Q: What is the target, and where is the site?

A: It is a YpoC-like domain-containing protein from Cytobacillus, possibly just one domain of it. The site spans helices and their neighbouring loops. All structures and outcomes here are computed predictions, not assay results.

Q: Here is the target sequence: MNERLKRLQHPFFNNIQDQVGEFVPFYYERKLYQGIASEKPWEESERFIAMILKEWDQLKIRLKSAHQQRNKQEAEQLMVLGVALLVQYVYWLNEKPVSLDEQQIGDGLVHLPFNFADRLQFIMGQPALHLAFIQLIELINEVIKLDAKNRIRKKHSKQ

The starting nanobody, numbered sequentially along its chain, is: EVQLAESGGGLVEPGGSLRLSCAASGRTSSIVVMGWGRQAPGKQRELVATISSKGNPWYVDSVKGRFTISRDNAKNTVYLQMNSLKPEDTAVYYCNAFTLTGGGGLSSSWGQGTQVTVSS

This is the structural model for those sequences.
Amino acid sequence: MNERLKRLQHPFFNNIQDQVGEFVPFYYERKLYQGIASEKPWEESERFIAMILKEWDQLKIRLKSAHQQRNKQEAEQLMVLGVALLVQYVYWLNEKPVSLDEQQIGDGLVHLPFNFADRLQFIMGQPALHLAFIQLIELINEVIKLDAKNRIRKKHSKQ
Amino acid sequence: EVQLAESGGGLVEPGGSLRLSCAASGRTSSIVVMGWGRQAPGKQRELVATISSKGNPWYVDSVKGRFTISRDNAKNTVYLQMNSLKPEDTAVYYCNAFTLTGGGGLSSSWGQGTQVTVSS
């Protein structure tokens, strides 16, 4: 196995399958770690974050439906995708490619939601719980606020 | 505040079994999930198995089919039955509880740990 590709190995994401025509978790990081030329969202993230948020809006509707139907298997599968969206957003906001090695996700990042590690660990350890879905919604909303503050800060420093 | 007390660790041969126990005390009514993490020598702590207050379990892939988590709500106790143990399962096993805090927050508590050693 490519040594750099190990940075994308994490037990929570083992069962994600590549899907053509929909969100593909960690696509750009995989290209980077394979040494294949591609776009780098962490260097110019605004358009890619807009794509993340569009995918999240659609996923949230599906998650609400899965919980209403008490479909725990579907809820768990969709939550894996939702956490992947959150992780991509957090890393790209911090201008870094995603790294999922055996350290805590988000370790070394500056712009993080409050209590990020504990809340993410909770979600990853019980992804089918409705409370985990609520925590994911709150985390993404908090990242949106951090992103907005960060964009204002960057605009002032370029002036 | 939640206190967690683990027991049941030990030395076992490959293929053997152990059962870990963890009793929670203190403000246990705020606990939403209990479980187990483990830390092998030279590695970071990883979550192994969790169980919700309604009895819904979760397992990391490396232990699925070998480990079973269960809980006794009356005793505020969680158990981890570990079967078909491998040398790779050697670690300090820590009990874990996620508790609701004021304002919708979550926090985790960890026990002191119990050693599990799998060697021939």

How do they meet?

A: The binder's CDR1 and CDR3 gather around the target's helical F122, while CDR2 lies along the target's G125 to L129. Each design is compared with the incumbent, the best so far.

Q: The binder's W58, in CDR2, rests on target G125 and P127, while G105, in CDR3, has no steady contact. Do W58R and G105Y make it stickier?

A: Yes, it is predicted to be stickier, and becomes the incumbent. R58 forms a salt bridge with target E76 and hydrogen-bonds to the M124 backbone, and Y105 leans on F114. Binder G104 loses its hydrogen bond to Q135. The charge pairing is a plausible benefit, though the substitutions are not separated.

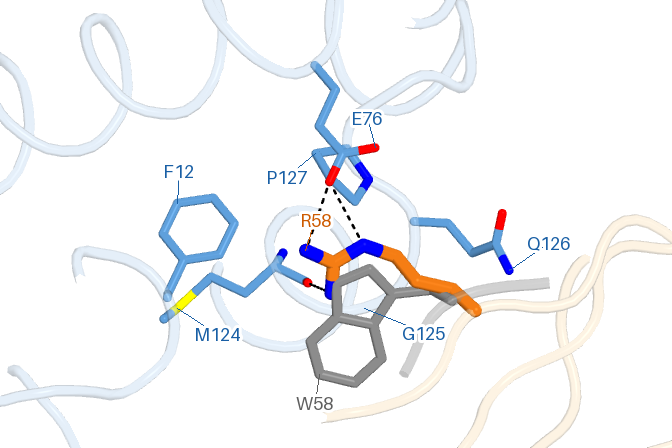
W58R near target E76, M124 and P127, with the old side chain gray, the new one orange and target residues blue. These views use one predicted model apiece and draw its polar contacts as dashes; a bond that most other predictions lack is treated as absent in the text.

Q: In CDR2, T50 packs against and hydrogen-bonds to target G125 and Q126, and P57 grazes Q126. Is the T50S, P57T variant a stronger binder?

A: No, it is predicted to be weaker. S50 still hydrogen-bonds but loses the packing, and T57 remains peripheral. The missing methyl group at 50 may matter, but either substitution could contribute.

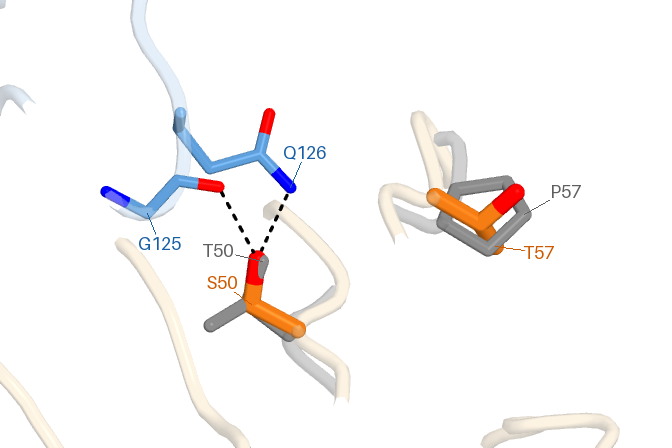
T50S and P57T beside target G125 and Q126.

Q: V32, in CDR1, sits against target F122 and L131. Does V32M make the binder stick better?

A: No, it makes predicted binding worse. M32 keeps L131 but loses F122. Compact, branched valine probably fits between them better than a long, flexible chain.

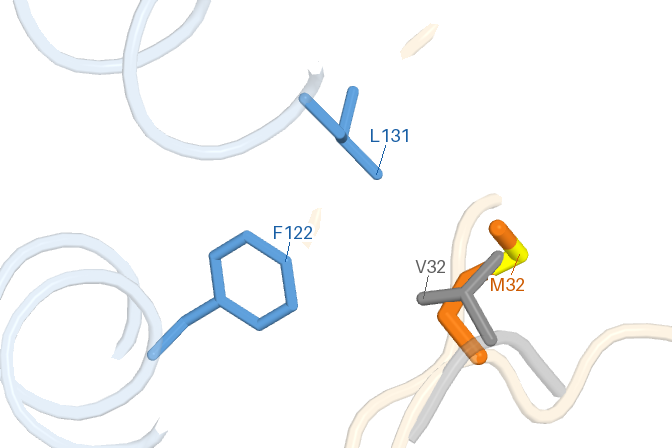
V32M with target F122 and L131.

Q: F98, in CDR3, lies on target Q121 and F122. Assess whether F98I damages binding.

A: It does; predicted binding suffers badly. No reliable pose emerges, so there are no new contacts to read. Isoleucine is hydrophobic too, but presumably cannot replace the ring's broad, flat face.

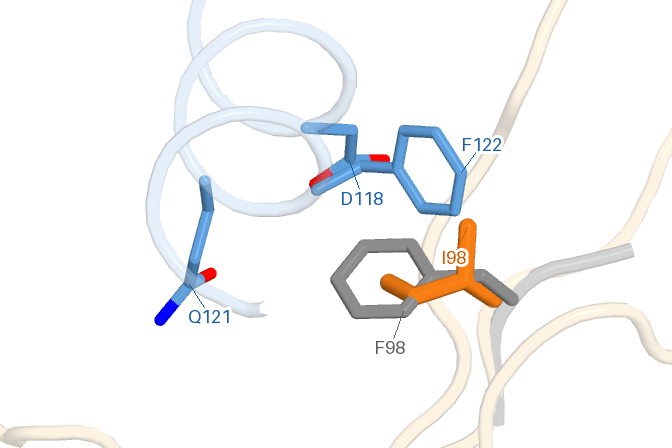
F98I laid onto the earlier pose, near target D118, Q121 and F122.

Q: L106, in CDR3, packs against target R119, F122 and Q135, and its backbone hydrogen-bonds to N115. Does L106I make the binder stickier?

A: Yes, it is stickier in the model, and I106 is carried forward. It keeps the same partners, while binder G104 regains its bond to Q135 and Y105 now reaches R119. Branching nearer the backbone may seat the whole loop better.

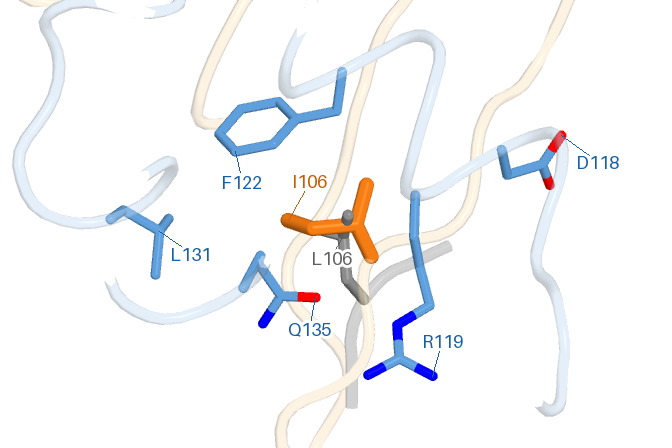
L106I among target R119, F122, L131 and Q135.

Q: T50 hydrogen-bonds to target G125 and Q126, and S52, also in CDR2, only brushes Q126 and L129. Is the T50I, S52P variant a stronger binder?

A: No, it is predicted to be much weaker, with no dependable pose. Isoleucine removes a hydrogen-bonding hydroxyl, and proline constrains the backbone. Either could unsettle CDR2.

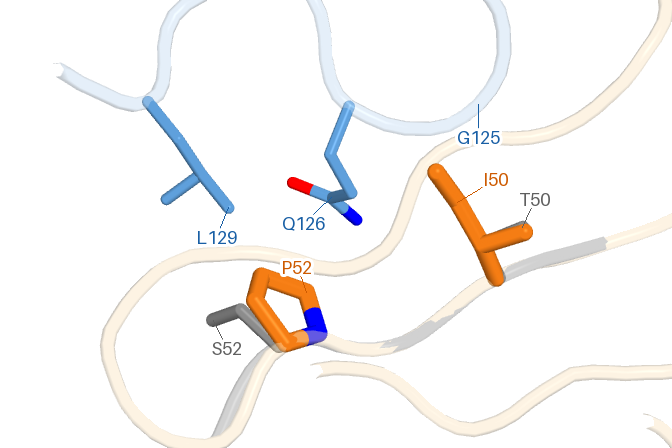
T50I and S52P laid onto the earlier pose, beside target G125, Q126 and L129.

Q: Back at F98, which covers target Q121 and F122, does F98N make the binder stick better?

A: No, it makes predicted binding far worse, and the complex cannot be placed with confidence. A small polar amide serves no better than isoleucine, suggesting that the aromatic ring matters.

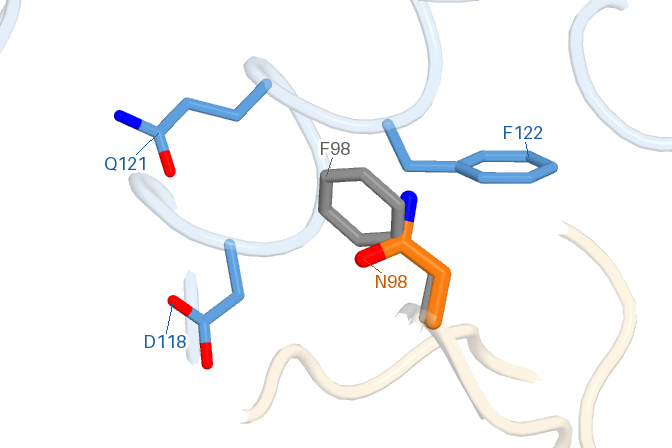
F98N laid onto the earlier pose, near target D118, Q121 and F122.

Q: S52 skims target Q126 and L129, R58 bonds to E76 and M124, and S107, in CDR3, skims N115 and D118. Assess whether S52N, R58K and S107G damage binding.

A: They do; computed binding falls sharply, leaving no trustworthy pose. Lysine keeps the charge but lacks arginine's spread of hydrogen-bond donors. Asparagine might also crowd CDR2, or glycine loosen CDR3.

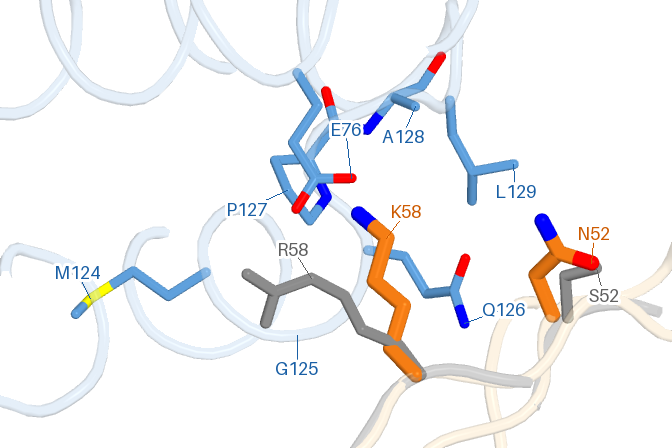
R58K and S52N laid onto the earlier pose, near target E76 and M124 through L129.

Q: K54, in CDR2, has no steady contact, P57 grazes target Q126, and S108, in CDR3, hydrogen-bonds to D118 through both side chain and backbone. Do K54E, P57T and S108A make the binder stickier?

A: Yes, it is predicted to be stickier, and all three enter the incumbent. A108 keeps the backbone bond and packing at D118 without the hydroxyl. E54 finds no steady partner, and T57 stays marginal. The contacts do not explain the gain.

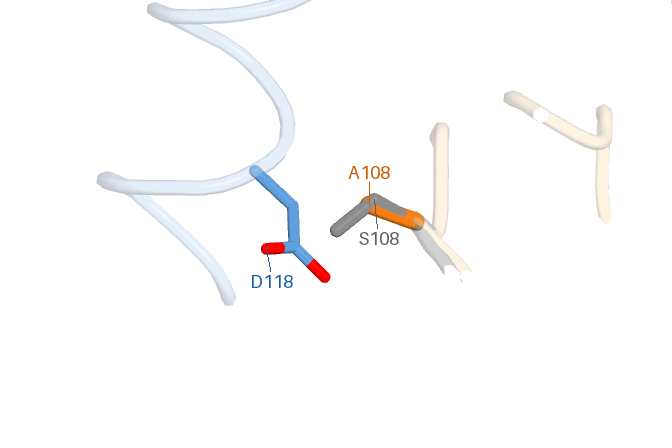
S108A beside target D118.

Q: I106 sits against target R119, F122 and Q135 and bonds to N115, while S107 hardly meets N115 and D118. Is the I106T, S107D variant a stronger binder?

A: No, it is predicted to be far weaker. The binder adopts a different pose, with T106 hydrogen-bonding to the backbone of target E22 and D107 lacking any steady contact. Lost hydrophobic bulk, or a new acid near D118, could disfavor the original site.

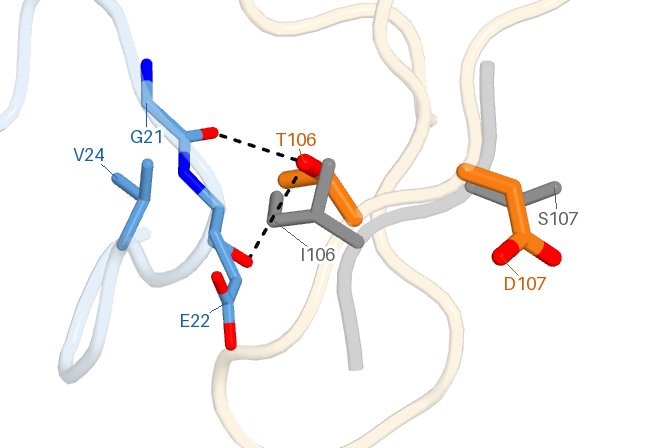
I106T and S107D, with the old binder laid onto the new pose, near target G21, E22 and V24.

Q: T50 packs and bonds at target G125 and Q126, and Y105 leans on F114 and R119. Do T50S and Y105N make the binder stick better?

A: No, predicted binding stays roughly where it was, so the incumbent stands. S50 again keeps the hydrogen bonds without the packing. N105 touches F114 and trades R119 for a hydrogen bond to N115, which may offset that loss. Serine at 50 is tolerable in this setting.

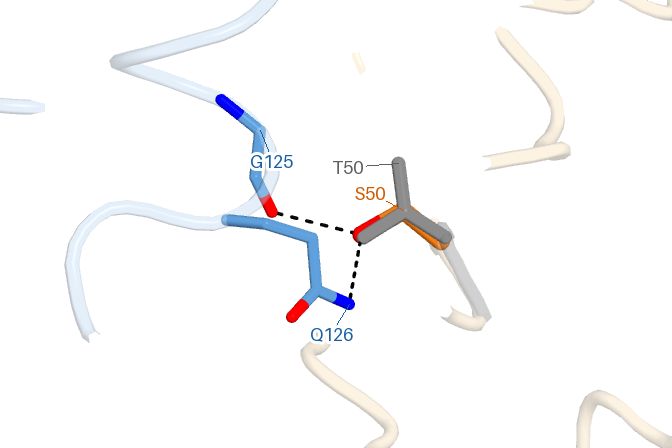
T50S beside target G125 and Q126.

Q: R58 bonds to target E76 and M124 and touches P127, while F98 covers Q121 and F122. Assess whether R58Y and F98L damage binding.

A: They do; modelled binding suffers heavily. Y58 rests on G125 and P127, as tryptophan did, without the salt bridge or the M124 bond. L98 keeps F122 but loses Q121. Binder V32 also slips off L131, and new contacts elsewhere apparently fail to compensate. Both substitutions are plausible causes.

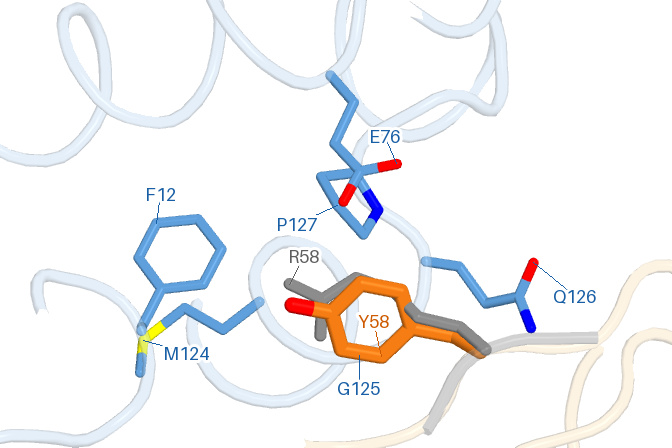
R58Y near target E76, M124, G125 and P127.

Q: S52 now packs against target L129, the backbone of N56 in CDR2 bonds to Q126, and A108 bonds and packs at D118. Do S52R, N56T and A108V make the binder stickier?

A: No, it is predicted to be much less sticky. T56 and V108 keep their predecessors' contacts. R52 touches Q126 and L129 but brings its positive charge close to target K72. Repulsion is a likely cause, though not an isolated one.

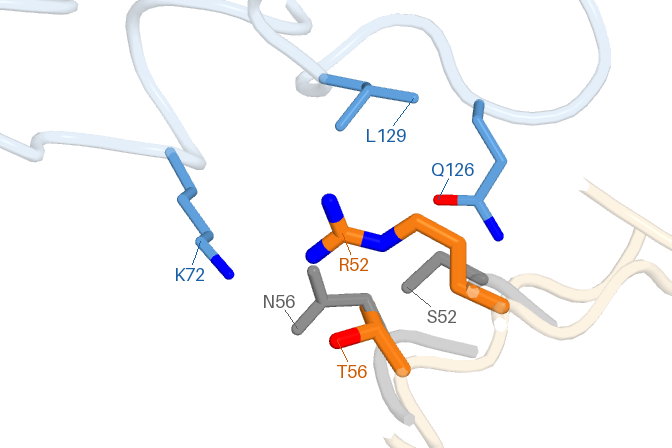
S52R and N56T near target K72, Q126 and L129.

Q: I51, in CDR2, brushes target Q126, the G104 backbone bonds to Q135, and A108 sits on D118. Is the I51F, G104S, A108L variant a stronger binder?

A: No, it is expected to be far weaker, and no convincing pose appears. Every substitution adds bulk, so crowding is plausible. CDR3 may also need glycine's backbone freedom at 104.

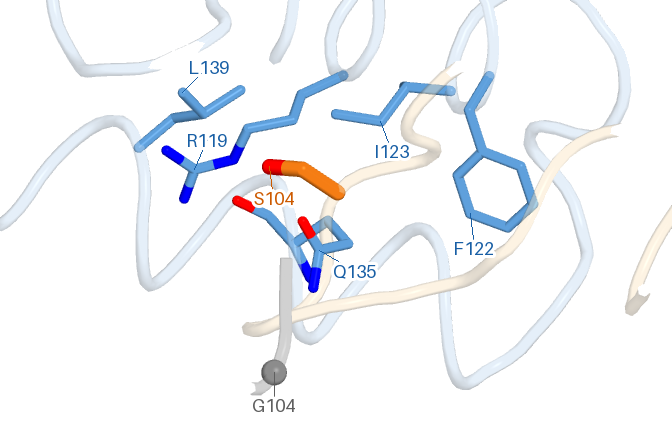
G104S laid onto the earlier pose, near target R119, F122 and Q135.

Q: T50 hydrogen-bonds to target G125 and Q126, R58 to E76 and M124, and G104 to Q135. Do T50H, R58Y and G104L make the binder stick better?

A: No, they make predicted binding much worse, with no reliable pose. Histidine and leucine may be too large for their spaces, and tyrosine cannot form the salt bridge. Their separate costs are unknown.

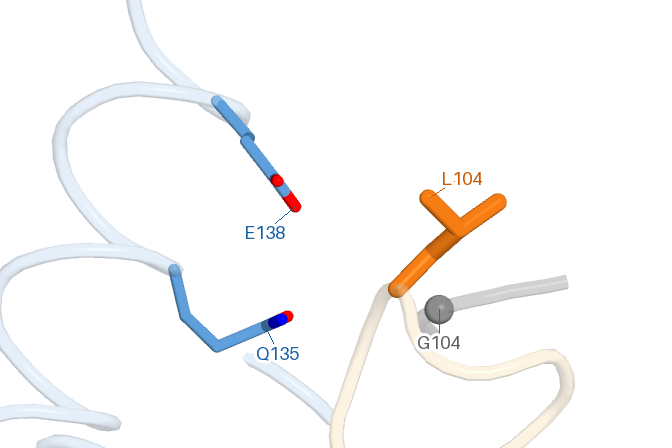
G104L laid onto the earlier pose, near target Q135 and E138.

Q: In CDR3, G103 has no steady contact, S107 skims target N115 and D118, and A108 bonds and packs at D118. Assess whether G103D, S107E and A108S damage binding.

A: They don't; predicted binding is stable, and the incumbent stays. S108 restores the side-chain bond to D118, while D103 and E107 make little or no contact. These edge positions seem able to carry acids, and the restored bond brings no evident net gain.

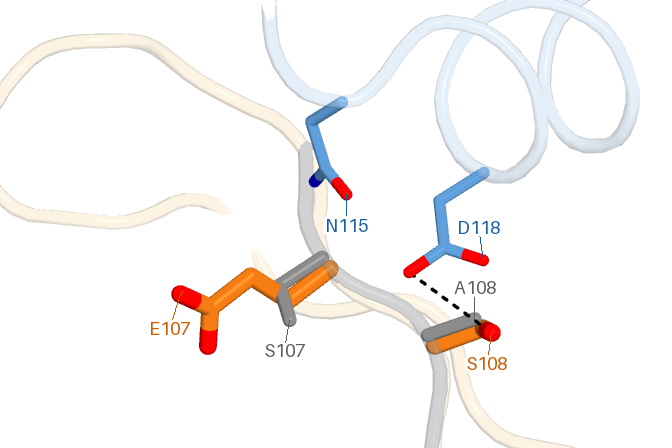
A108S and S107E beside target N115 and D118.

Q: Y105 lies against target F114 and R119. Does Y105E make the binder stickier?

A: No, it is predicted to be about equally sticky, so tyrosine stays. E105 only grazes F114 and forms no salt bridge with R119. The ring appears dispensable, which hints that R58 supplied much of the earlier gain from W58R and G105Y.

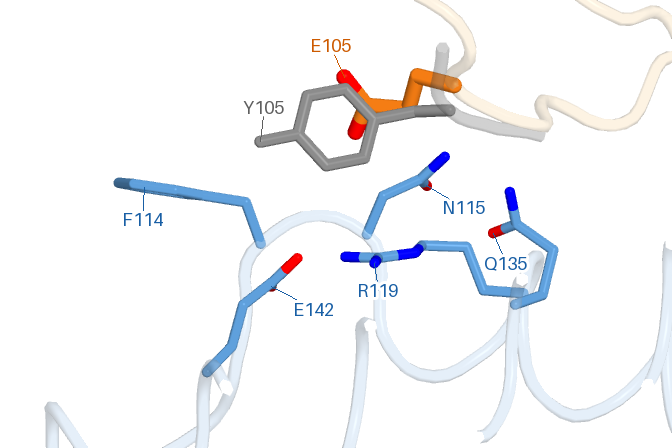
Y105E near target F114, N115 and R119.

Q: Which design is best overall?

A: The one carrying K54E, P57T, W58R, G105Y, L106I and S108A. It has a confidently modelled interface and is predicted to bind far better than the start. Its sequence is: EVQLAESGGGLVEPGGSLRLSCAASGRTSSIVVMGWGRQAPGKQRELVATISSEGNTRYVDSVKGRFTISRDNAKNTVYLQMNSLKPEDTAVYYCNAFTLTGGGYISASWGQGTQVTVSS

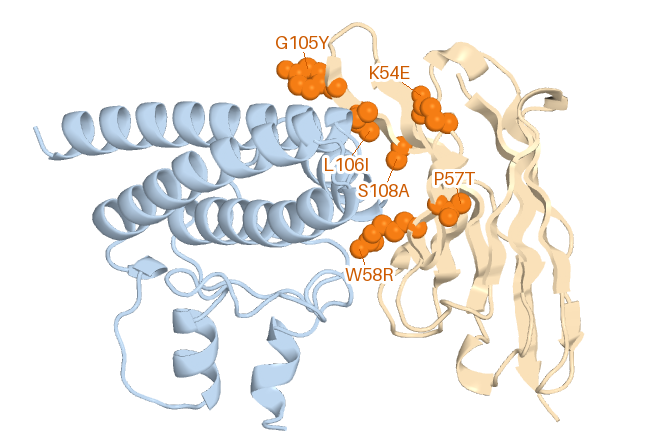
The final complex, with the target pale blue, the binder pale orange and side chains that differ from the start as orange spheres.

Q: What does this target want from a binder?

A: The predictions favor hydrophobic cover around target F122, from the binder's aromatic F98, compact V32 and V33, and branched I106. Along the target's M124 to P127, they favor a small hydroxyl-bearing residue at binder position 50 and arginine at 58, reaching E76. Binder backbone bonds to Q126, N115, D118 and Q135 complete the site, with framework Q44 meeting the target's D101 to Q103 loop. Alanine or serine suits binder position 108, and 103 and 105 look permissive.

They most clearly disfavor losing the ring at 98 and, less sharply, methionine at 32. On evidence from combined substitutions, they also argue against positive charge at 52 near target K72, extra bulk at 50 or 108, a polar residue at 106, and replacing R58 or G104.